Reading a nanobody's contacts with a PAS domain from Microbispora

A binder that docks here has to satisfy three kinds of chemistry at once. Part of the target surface is a greasy patch, built from valines and leucines on a helix and the neighbouring strands, which rewards close nonpolar contact. Beside it runs a strand that offers its backbone for hydrogen bonding. Scattered around both are acidic side chains, which call for positive charge. The target is a PAS domain-containing protein from Microbispora, and the sequence shown may be only one domain of it. PAS domains are widespread sensory modules. The binder is a nanobody, a single antibody domain that makes contact mainly through three loops, CDR1, CDR2 and CDR3.

Everything below is computed, not measured: each variant is judged from a modelled structure of the complex and how favorable its interface looks. Numbering simply runs along each chain as shown, not by an antibody scheme.

Target: MQLDRANRFVDSVVRSLGDAVIVLGRDLRVLLWSSGAQELWGLRPEEAAGRALHTLDIGLPVETLLPGLRRVLDGDPPGGPQPATMIVDAVNRRGRTARLSITVTPLHEDDASVHGLILVLTAE
Starting binder: QVQLQESGGGLVQAGGSLRLSCAASRSNSVILFMNWYRQPPGMQRELVATISNGGSTNYADSVKGRFTISRDRARNTVYLQMNSLKPEDTGVYYCNAIALRRSTGNAYQYWGQGTQVTVSS

Predicted starting complex, target first:
């Protein structure tokens, strides 16, 4: 079950070239900002990098996401590091509301410690 | 596990060129980003260039127009072409990858050992 779900998640990321992908540090500052994220909100990677996610002044409801982001960073829920999925309504660069499925995956270093998060955002 | 091996560093005169390579080991992980970082003497490591799984690239302002990141998918290798080199480009250059591991769906960050680039005036 978990192995099959993990494979389906990874396959969906591969098939969805151009998905919005955001990589955050433990301080929730942007480390990497994909072309899909640029398409959604109009910020170029150099405009987003280094900034805290909540300061970006985009249509993403970061305050709604924060509890889920912190739970993944802290290793909650029990059972080890698993992607957590949240559904939110967001506003894109053109002012249109989009329902987004956001999968939050812990980012591990070589020693398995969690050093950040990867957010994969897919329109429903 | 993804293992990264850099090569191509060396000593070059200002105005010269170098091409760095980063070979990534084959694995059942999906690489989302390949990055080049550099650490100038006495300074912190800084991001230089990024290439995404889909091929989008981004560069630090200090290297735009002079450096080009590219990928050879068949060899699982990423390159950094560095032209018009300046003494301030001197430092250790590190390859970095962010990948999803298929067995768990978890993401991992990997680093190479670094390759020295020295640009003499």
């Amino acid at each position: 079950m978990q192995l099959d779900r993990a494979n389906r998640f990874v396959d969906s990321v591969v098939r969805s070239l151009g998905d919005a992908v955001i990589v955050l540090g433990r301080d929730l500052r942007v480390l990497l900002w994909s072309s899909g994220a640029q398409e959604l909100w109009g910020l170029r990677p150099e405009e987003a990098a280094g900034r805290a996610l909540h300061t970006l002044d985009i249509g993403l409801p970061v305050e709604t996401l924060l509890p889920g982001l912190r739970r993944v960073l802290d290793g909650d829920p029990p059972g080890g590091p698993q992607p957590a999925t949240m559904i939110v309504d967001a506003v894109n660069r053109r002012g249109r509301t989009a329902r987004l499925s956001i999968t939050v995956t812990p980012l591990h270093e070589d020693d398995a410690s969690v050093h950040g998060l990867i957010l994969v955002l897919t329109a429903e | 596990q993804v293992q990264l091996q850099e090569s191509g560093g060396g000593l070059v005169q200002a105005g010269g060129s170098l091409r760095l390579s980063c070979a990534a080991s084959r694995s059942n992980s999906v690489i989302l980003f390949m990055n080049w970082y550099r650490q100038p003497p006495g300074m912190q490591r800084e991001l230089v260039a990024t290439i995404s799984n889909g091929g989008s690239t981004n560069y630090a302002d200090s290297v735009k127009g002079r450096f080009t990141i590219s990928r050879d998918r068949a060899r699982n290798t990423v390159y950094l072409q560095m032209n018009s080199l300046k003494p301030e480009d001197t430092g250790v250059y590190y390859c970095n990858a962010i990948a999803l591991r298929r067995s768990t769906g978890n993401a991992y960050q990997y680093w190479g050992q670094g390759t020295q680039v020295t640009v003499s005036s």

In the starting model, the binder's CDR1 residues V30 and F33 and its CDR3 residues I98 and L100 cover the target's nonpolar patch, which includes V10, V13, V14, V21, V23 and L32. R102 in CDR3 forms a salt bridge with the target's D11, and K64 in the framework forms one with the target's E46. Further along CDR3, A107 and Q109 pair through their backbones with the target strand around H108, while Y108 rests against H108 itself. This starting binder is the first parent sequence.

The first variant is R102V, in CDR3. It is far less likely to bind than the parent sequence, by the model. R102 touches the target's V10 and forms the salt bridge with D11, whereas V102 has no reliably modelled position. Valine carries no charge to answer D11, which probably explains much of the loss. The parent sequence stays as it was.

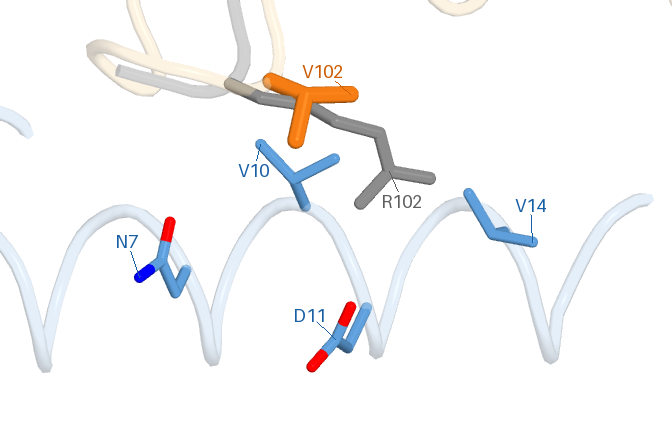
The R102V replacement in close-up, with the old side chain gray, the new one orange and the target's N7, V10, D11 and V14 blue. In every panel, a dashed line is a polar contact in that particular model; the text counts only contacts that most of the models share.

The next variant, L100F, changes a CDR3 residue on the nonpolar patch. The model rates it less likely to bind. L100 sits against the target's V10 and V13, but the model does not place F100 dependably. Both side chains are nonpolar, so the larger size of phenylalanine may be the difficulty. L100 is kept.

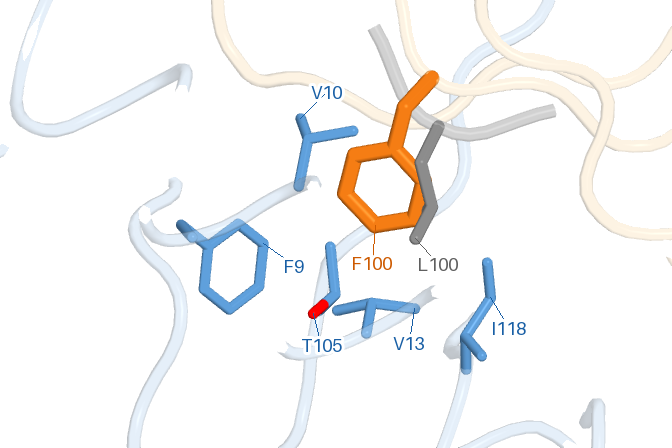
The L100F replacement beside the target's F9, V10, V13, T105 and I118.

N106E+Q109A alters two CDR3 residues near the target's strand. By the model, this variant is about as likely to bind as the parent sequence. E106 still contacts the target's H108, as N106 does. A109 gives up the side-chain hydrogen bond to the target's E109 and the contacts with L107 and E109, yet its backbone still pairs with H108. That surviving backbone bond may help the variant hold level, though the two replacements cannot be judged separately. Neither is carried forward.

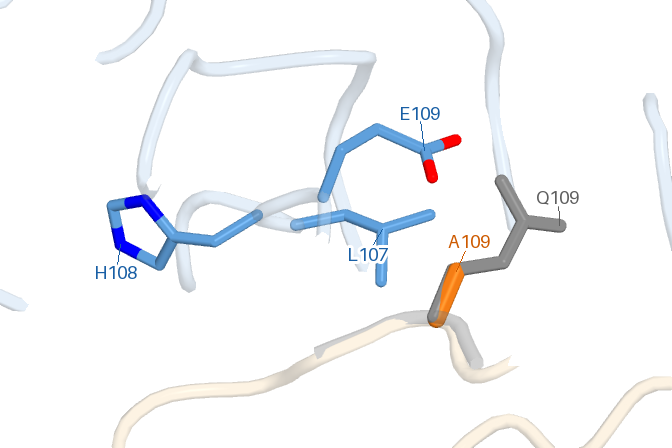
The Q109A replacement beside the target's L107, H108 and E109.

N35R+N53F pairs a CDR1 change with one in CDR2. The variant is far less likely to bind, by the model. In the parent sequence, N35 touches the target's L32 and N53 touches its L17; neither R35 nor F53 settles into a trustworthy position. A charged arginine is a poor match for a leucine, which may contribute, but the share of each replacement is unknown. Both asparagines remain.

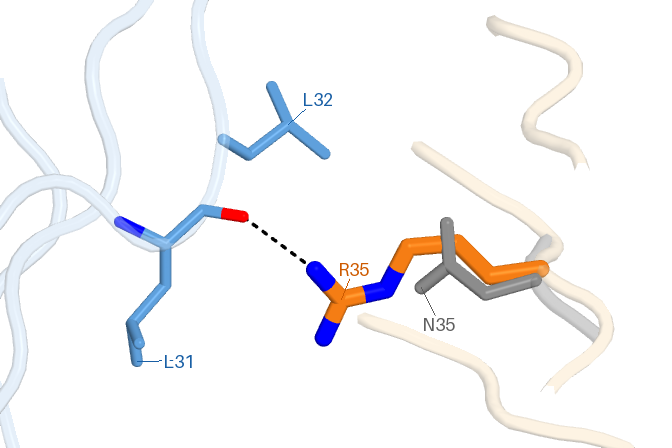
The N35R replacement beside the target's L31 and L32.

F33Y adds a hydroxyl group to an aromatic CDR1 residue. The model finds it more likely to bind, and it becomes the new parent sequence. F33 lies against the target's V21, V23 and L32; Y33 keeps V21 and L32, gives up V23 and reaches L17. Elsewhere, the side chain of the binder's Y37 now hydrogen-bonds to the backbone of the target's L31, while K64 loses its salt bridge with E46. Tyrosine keeps the nonpolar ring and adds some polarity, which may suit this spot, but with contacts both won and lost the reason is not settled.

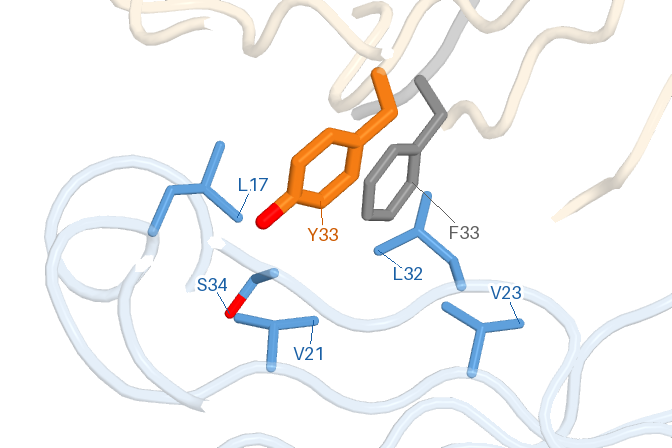
The F33Y replacement beside the target's L17, V21, V23, L32 and S34.

N58T+Y110Q touches CDR2 and the end of CDR3. This variant is less likely to bind than the new parent sequence, by the model. N58 contacts the target's S35 and P45 and hydrogen-bonds to Q38; T58 keeps the two contacts without the bond. Y110 and Q110 both make only slight contact with the target's D110. The missing hydrogen bond is a plausible cause, although Y110Q may also play a part. The parent sequence is unchanged.

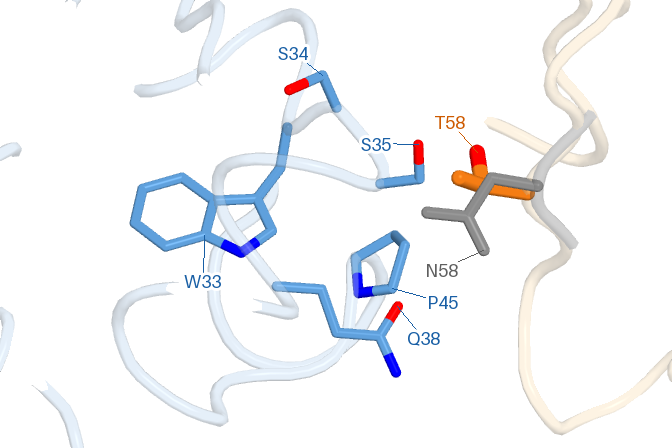
The N58T replacement beside the target's W33, S34, S35, Q38 and P45.

Y108L, made alone, swaps an aromatic CDR3 residue for an aliphatic one. The model makes it far less likely to bind. Y108 rests firmly against the target's H108, while L108 only grazes L107, H108 and E109. Leucine is nonpolar but has no ring to set against the histidine, and that is the likely weakness. Y108 stays.

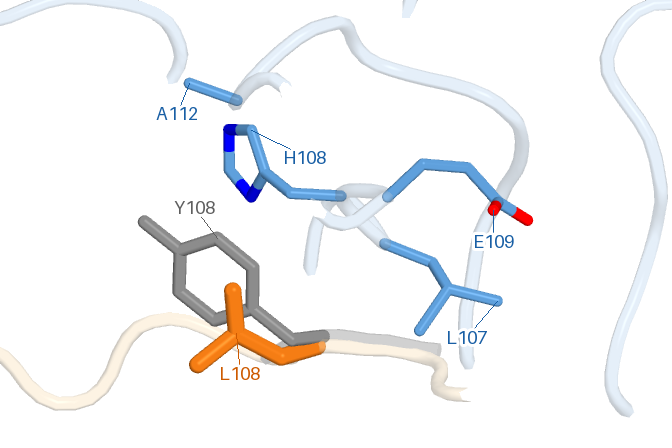
The Y108L replacement beside the target's L107, H108, E109 and A112.

N35W+T104M puts larger side chains into CDR1 and CDR3. It is far less likely to bind, by the model. In the parent sequence both residues touch the target only lightly, N35 at L32 and T104 at A6 and P81. Neither W35 nor M104 is positioned with any certainty. The added bulk may not fit, but the model does not show which replacement matters more. Neither is adopted.

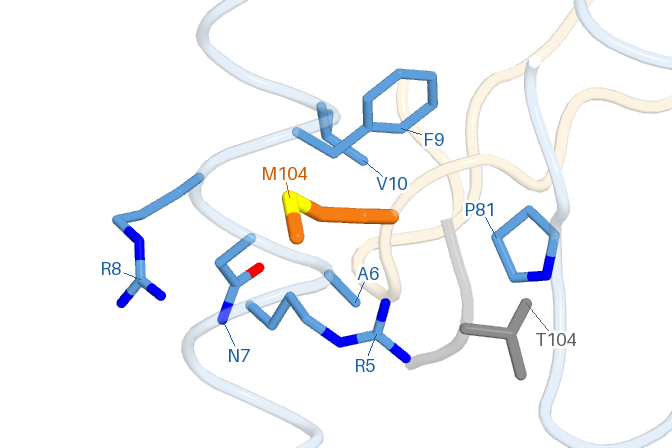
The T104M replacement, with the variant laid onto the parent's pose, beside the target's R5, A6, N7, R8, F9, V10 and P81.

N106T+A107G changes two neighbouring CDR3 residues on the target's strand. The variant is more likely to bind, by the model, and both replacements pass into the parent sequence. T106 contacts the target's P106 in place of P81 and H108. G107 loses the side-chain contact with L107, but its backbone now pairs with both P106 and H108. The backbone of the binder's G105 also gains a hydrogen bond to the target's T105, and K64 regains its salt bridge with E46. A likely reading is that smaller side chains let the loop lie closer to the strand, though credit cannot be divided between the two.

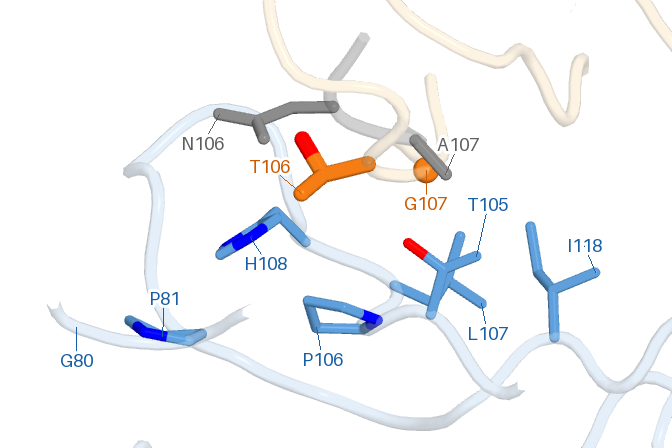
The A107G and N106T replacements beside the target's G80, P81, T105, P106, L107, H108 and I118.

S52R+Q109R introduces two arginines, one in CDR2 and one in CDR3. The model judges this variant more likely to bind, and it becomes the parent sequence. S52 has no lasting contact with the target, whereas the side chain of R52 hydrogen-bonds to the backbone of S16 and D19 and touches V21. R109 keeps the backbone pairing with H108 and replaces Q109's hydrogen bond to E109 with a salt bridge. Positive charge near acidic E109 is a sensible match, but the two arginines are tested only together.

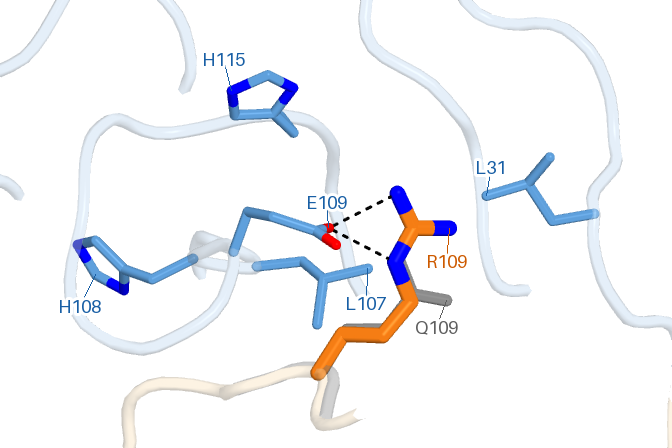
The Q109R replacement beside the target's L31, L107, H108, E109 and H115.

R52N+N53R works on adjacent CDR2 residues. By the model, this variant is less likely to bind. N52 makes no lasting contact, so the hydrogen bonds to the backbone of the target's S16 and D19 disappear. R53 does gain contact with V14, where N53 only brushes V13 and V14. The lost bonds probably outweigh that gain, although N53R may do harm of its own. R52 and N53 are retained.

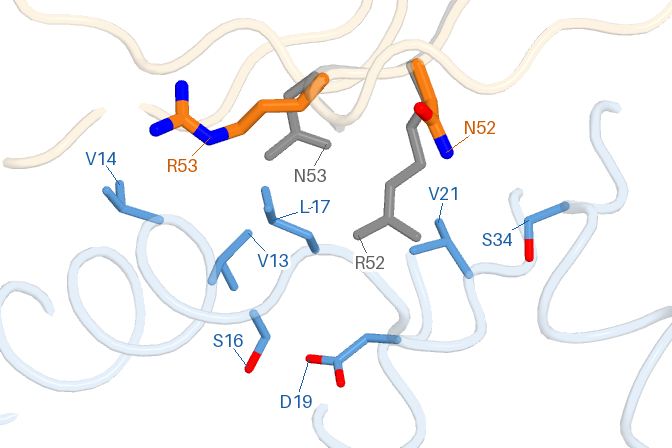
The R52N and N53R replacements beside the target's V13, V14, S16, L17, D19, V21 and S34.

I98R+G107L makes two changes in CDR3. The variant is far less likely to bind, by the model. I98 covers the target's V23 and I118, and G107 pairs through its backbone with P106 and H108; the model gives no dependable position for R98 or L107. A charge facing nonpolar residues and added bulk beside the strand are both reasonable suspects. The parent sequence stands.

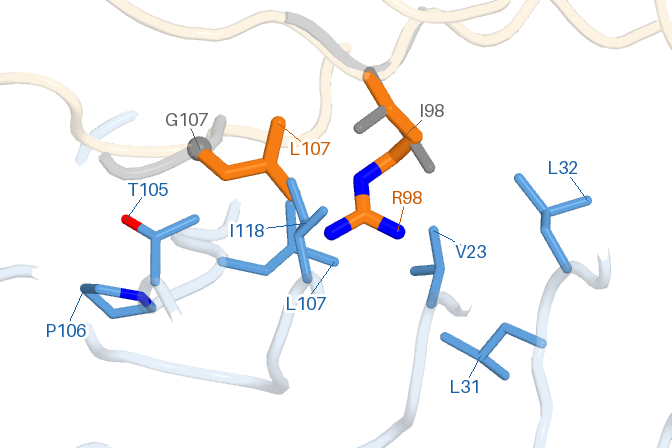
The G107L and I98R replacements, with the variant laid onto the parent's pose, beside the target's V23, L31, L32, T105, P106, L107 and I118.

L32F+R52L combines a CDR1 change with one in CDR2. It is far less likely to bind, by the model. The binder's L32 only skims the target's V13, V21 and I118, and F32 makes fuller contact with V13 and I118. L52, however, touches S34 and has none of R52's hydrogen bonds to S16 and D19. Losing that polar anchor is a likely part of the drop, and the extra contact from F32 does not make up for it. Both parent residues are kept.

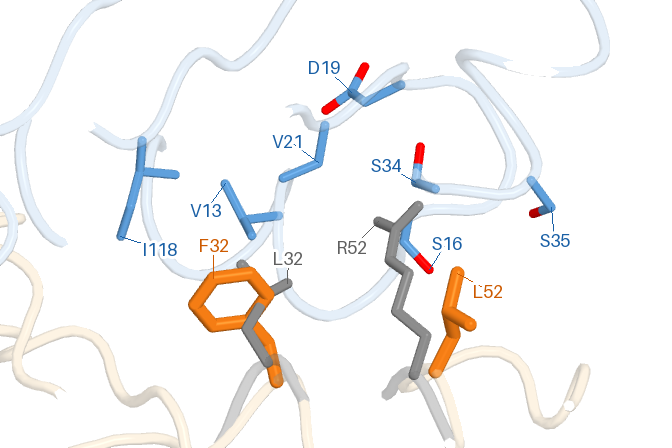
The R52L and L32F replacements beside the target's V13, S16, D19, V21, S34, S35 and I118.

N53G+S103G places glycine in CDR2 and in CDR3. The model rates the variant less likely to bind. G53 loses N53's faint contact with the target's V13 and V14, while the backbone of G103 gains a hydrogen bond to N7. I98 moves its contact from V23 to L107, and Y110 no longer touches D110. With gains and losses this mixed, the contacts do not clearly explain the result. Neither glycine is carried forward.

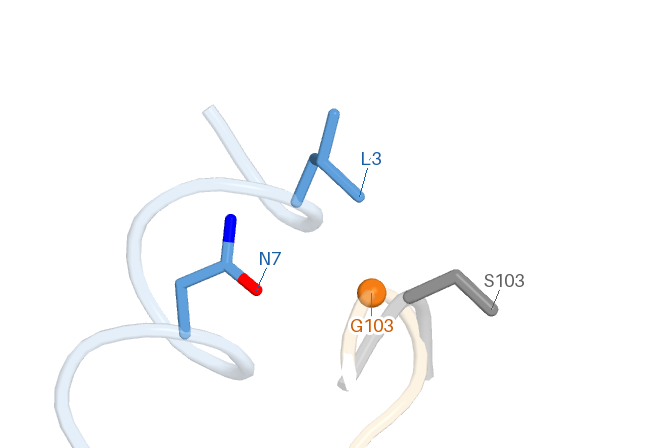
The S103G replacement beside the target's L3 and N7.

L100G+R101T trims two neighbouring CDR3 residues. The variant is far less likely to bind, by the model. L100 fills space against the target's V10 and V13, while G100 has only faint contact with F9 and V10. R101 and T101 both make slight contact with V10. The whole binder shifts in the model, and R52 loses its hydrogen bond to D19. Removing the nonpolar side chain at 100 is the likelier cause, though R101T is not tested alone. The parent sequence remains.

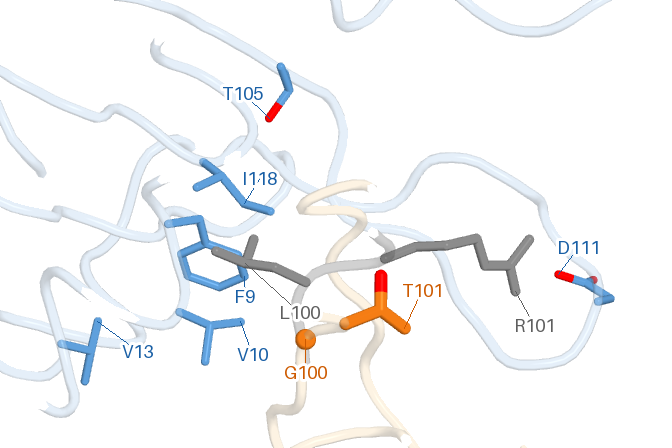
The L100G and R101T replacements beside the target's F9, V10, V13, T105, D111 and I118.

The best design overall is therefore the variant that introduced S52R+Q109R, which also carries F33Y, N106T and A107G. By the model, it is far more likely to bind than the starting binder.

Final binder: QVQLQESGGGLVQAGGSLRLSCAASRSNSVILYMNWYRQPPGMQRELVATIRNGGSTNYADSVKGRFTISRDRARNTVYLQMNSLKPEDTGVYYCNAIALRRSTGTGYRYWGQGTQVTVSS

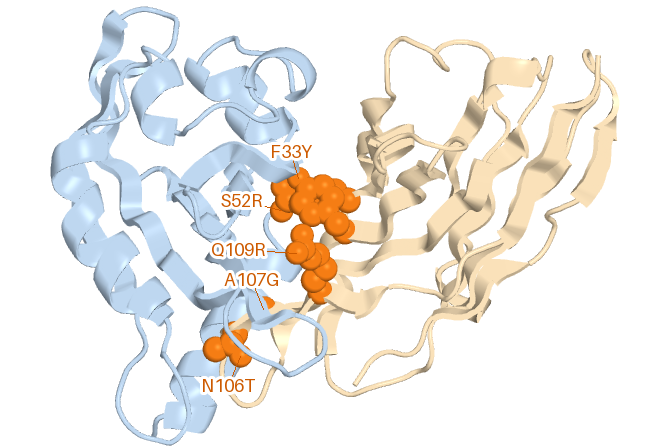
The whole final complex, with the target pale blue, the binder pale orange and the side chains that differ from the start shown as orange spheres.

What does this target want from a binder? On the nonpolar patch, the predictions favor leucine at 100: phenylalanine does worse alone, and glycine does far worse alongside R101T. They favor tyrosine over phenylalanine at 33, and isoleucine at 98, where arginine fails in company with G107L. Against the target's acidic residues they favor arginine at 102, facing D11, and the final model keeps K64 close to E46. Arginine at 109 can pair with E109, but alanine there, tested with N106E, costs little, so this side chain looks helpful rather than essential.

Along the target's strand, the predictions favor an aromatic residue at 108 and small residues at 106 and 107, which leave the backbone free to pair. In CDR2 they favor arginine at 52, whose hydrogen bonds are missing from both weaker variants that replace it, and asparagine at 58. Asparagine also looks the safer choice at 35 and 53, though every replacement there came with a second change. What the predictions advise against is bulk beside the strand, charge facing the nonpolar patch, and the loss of a charged or hydrogen-bonding side chain that already has a partner on the target.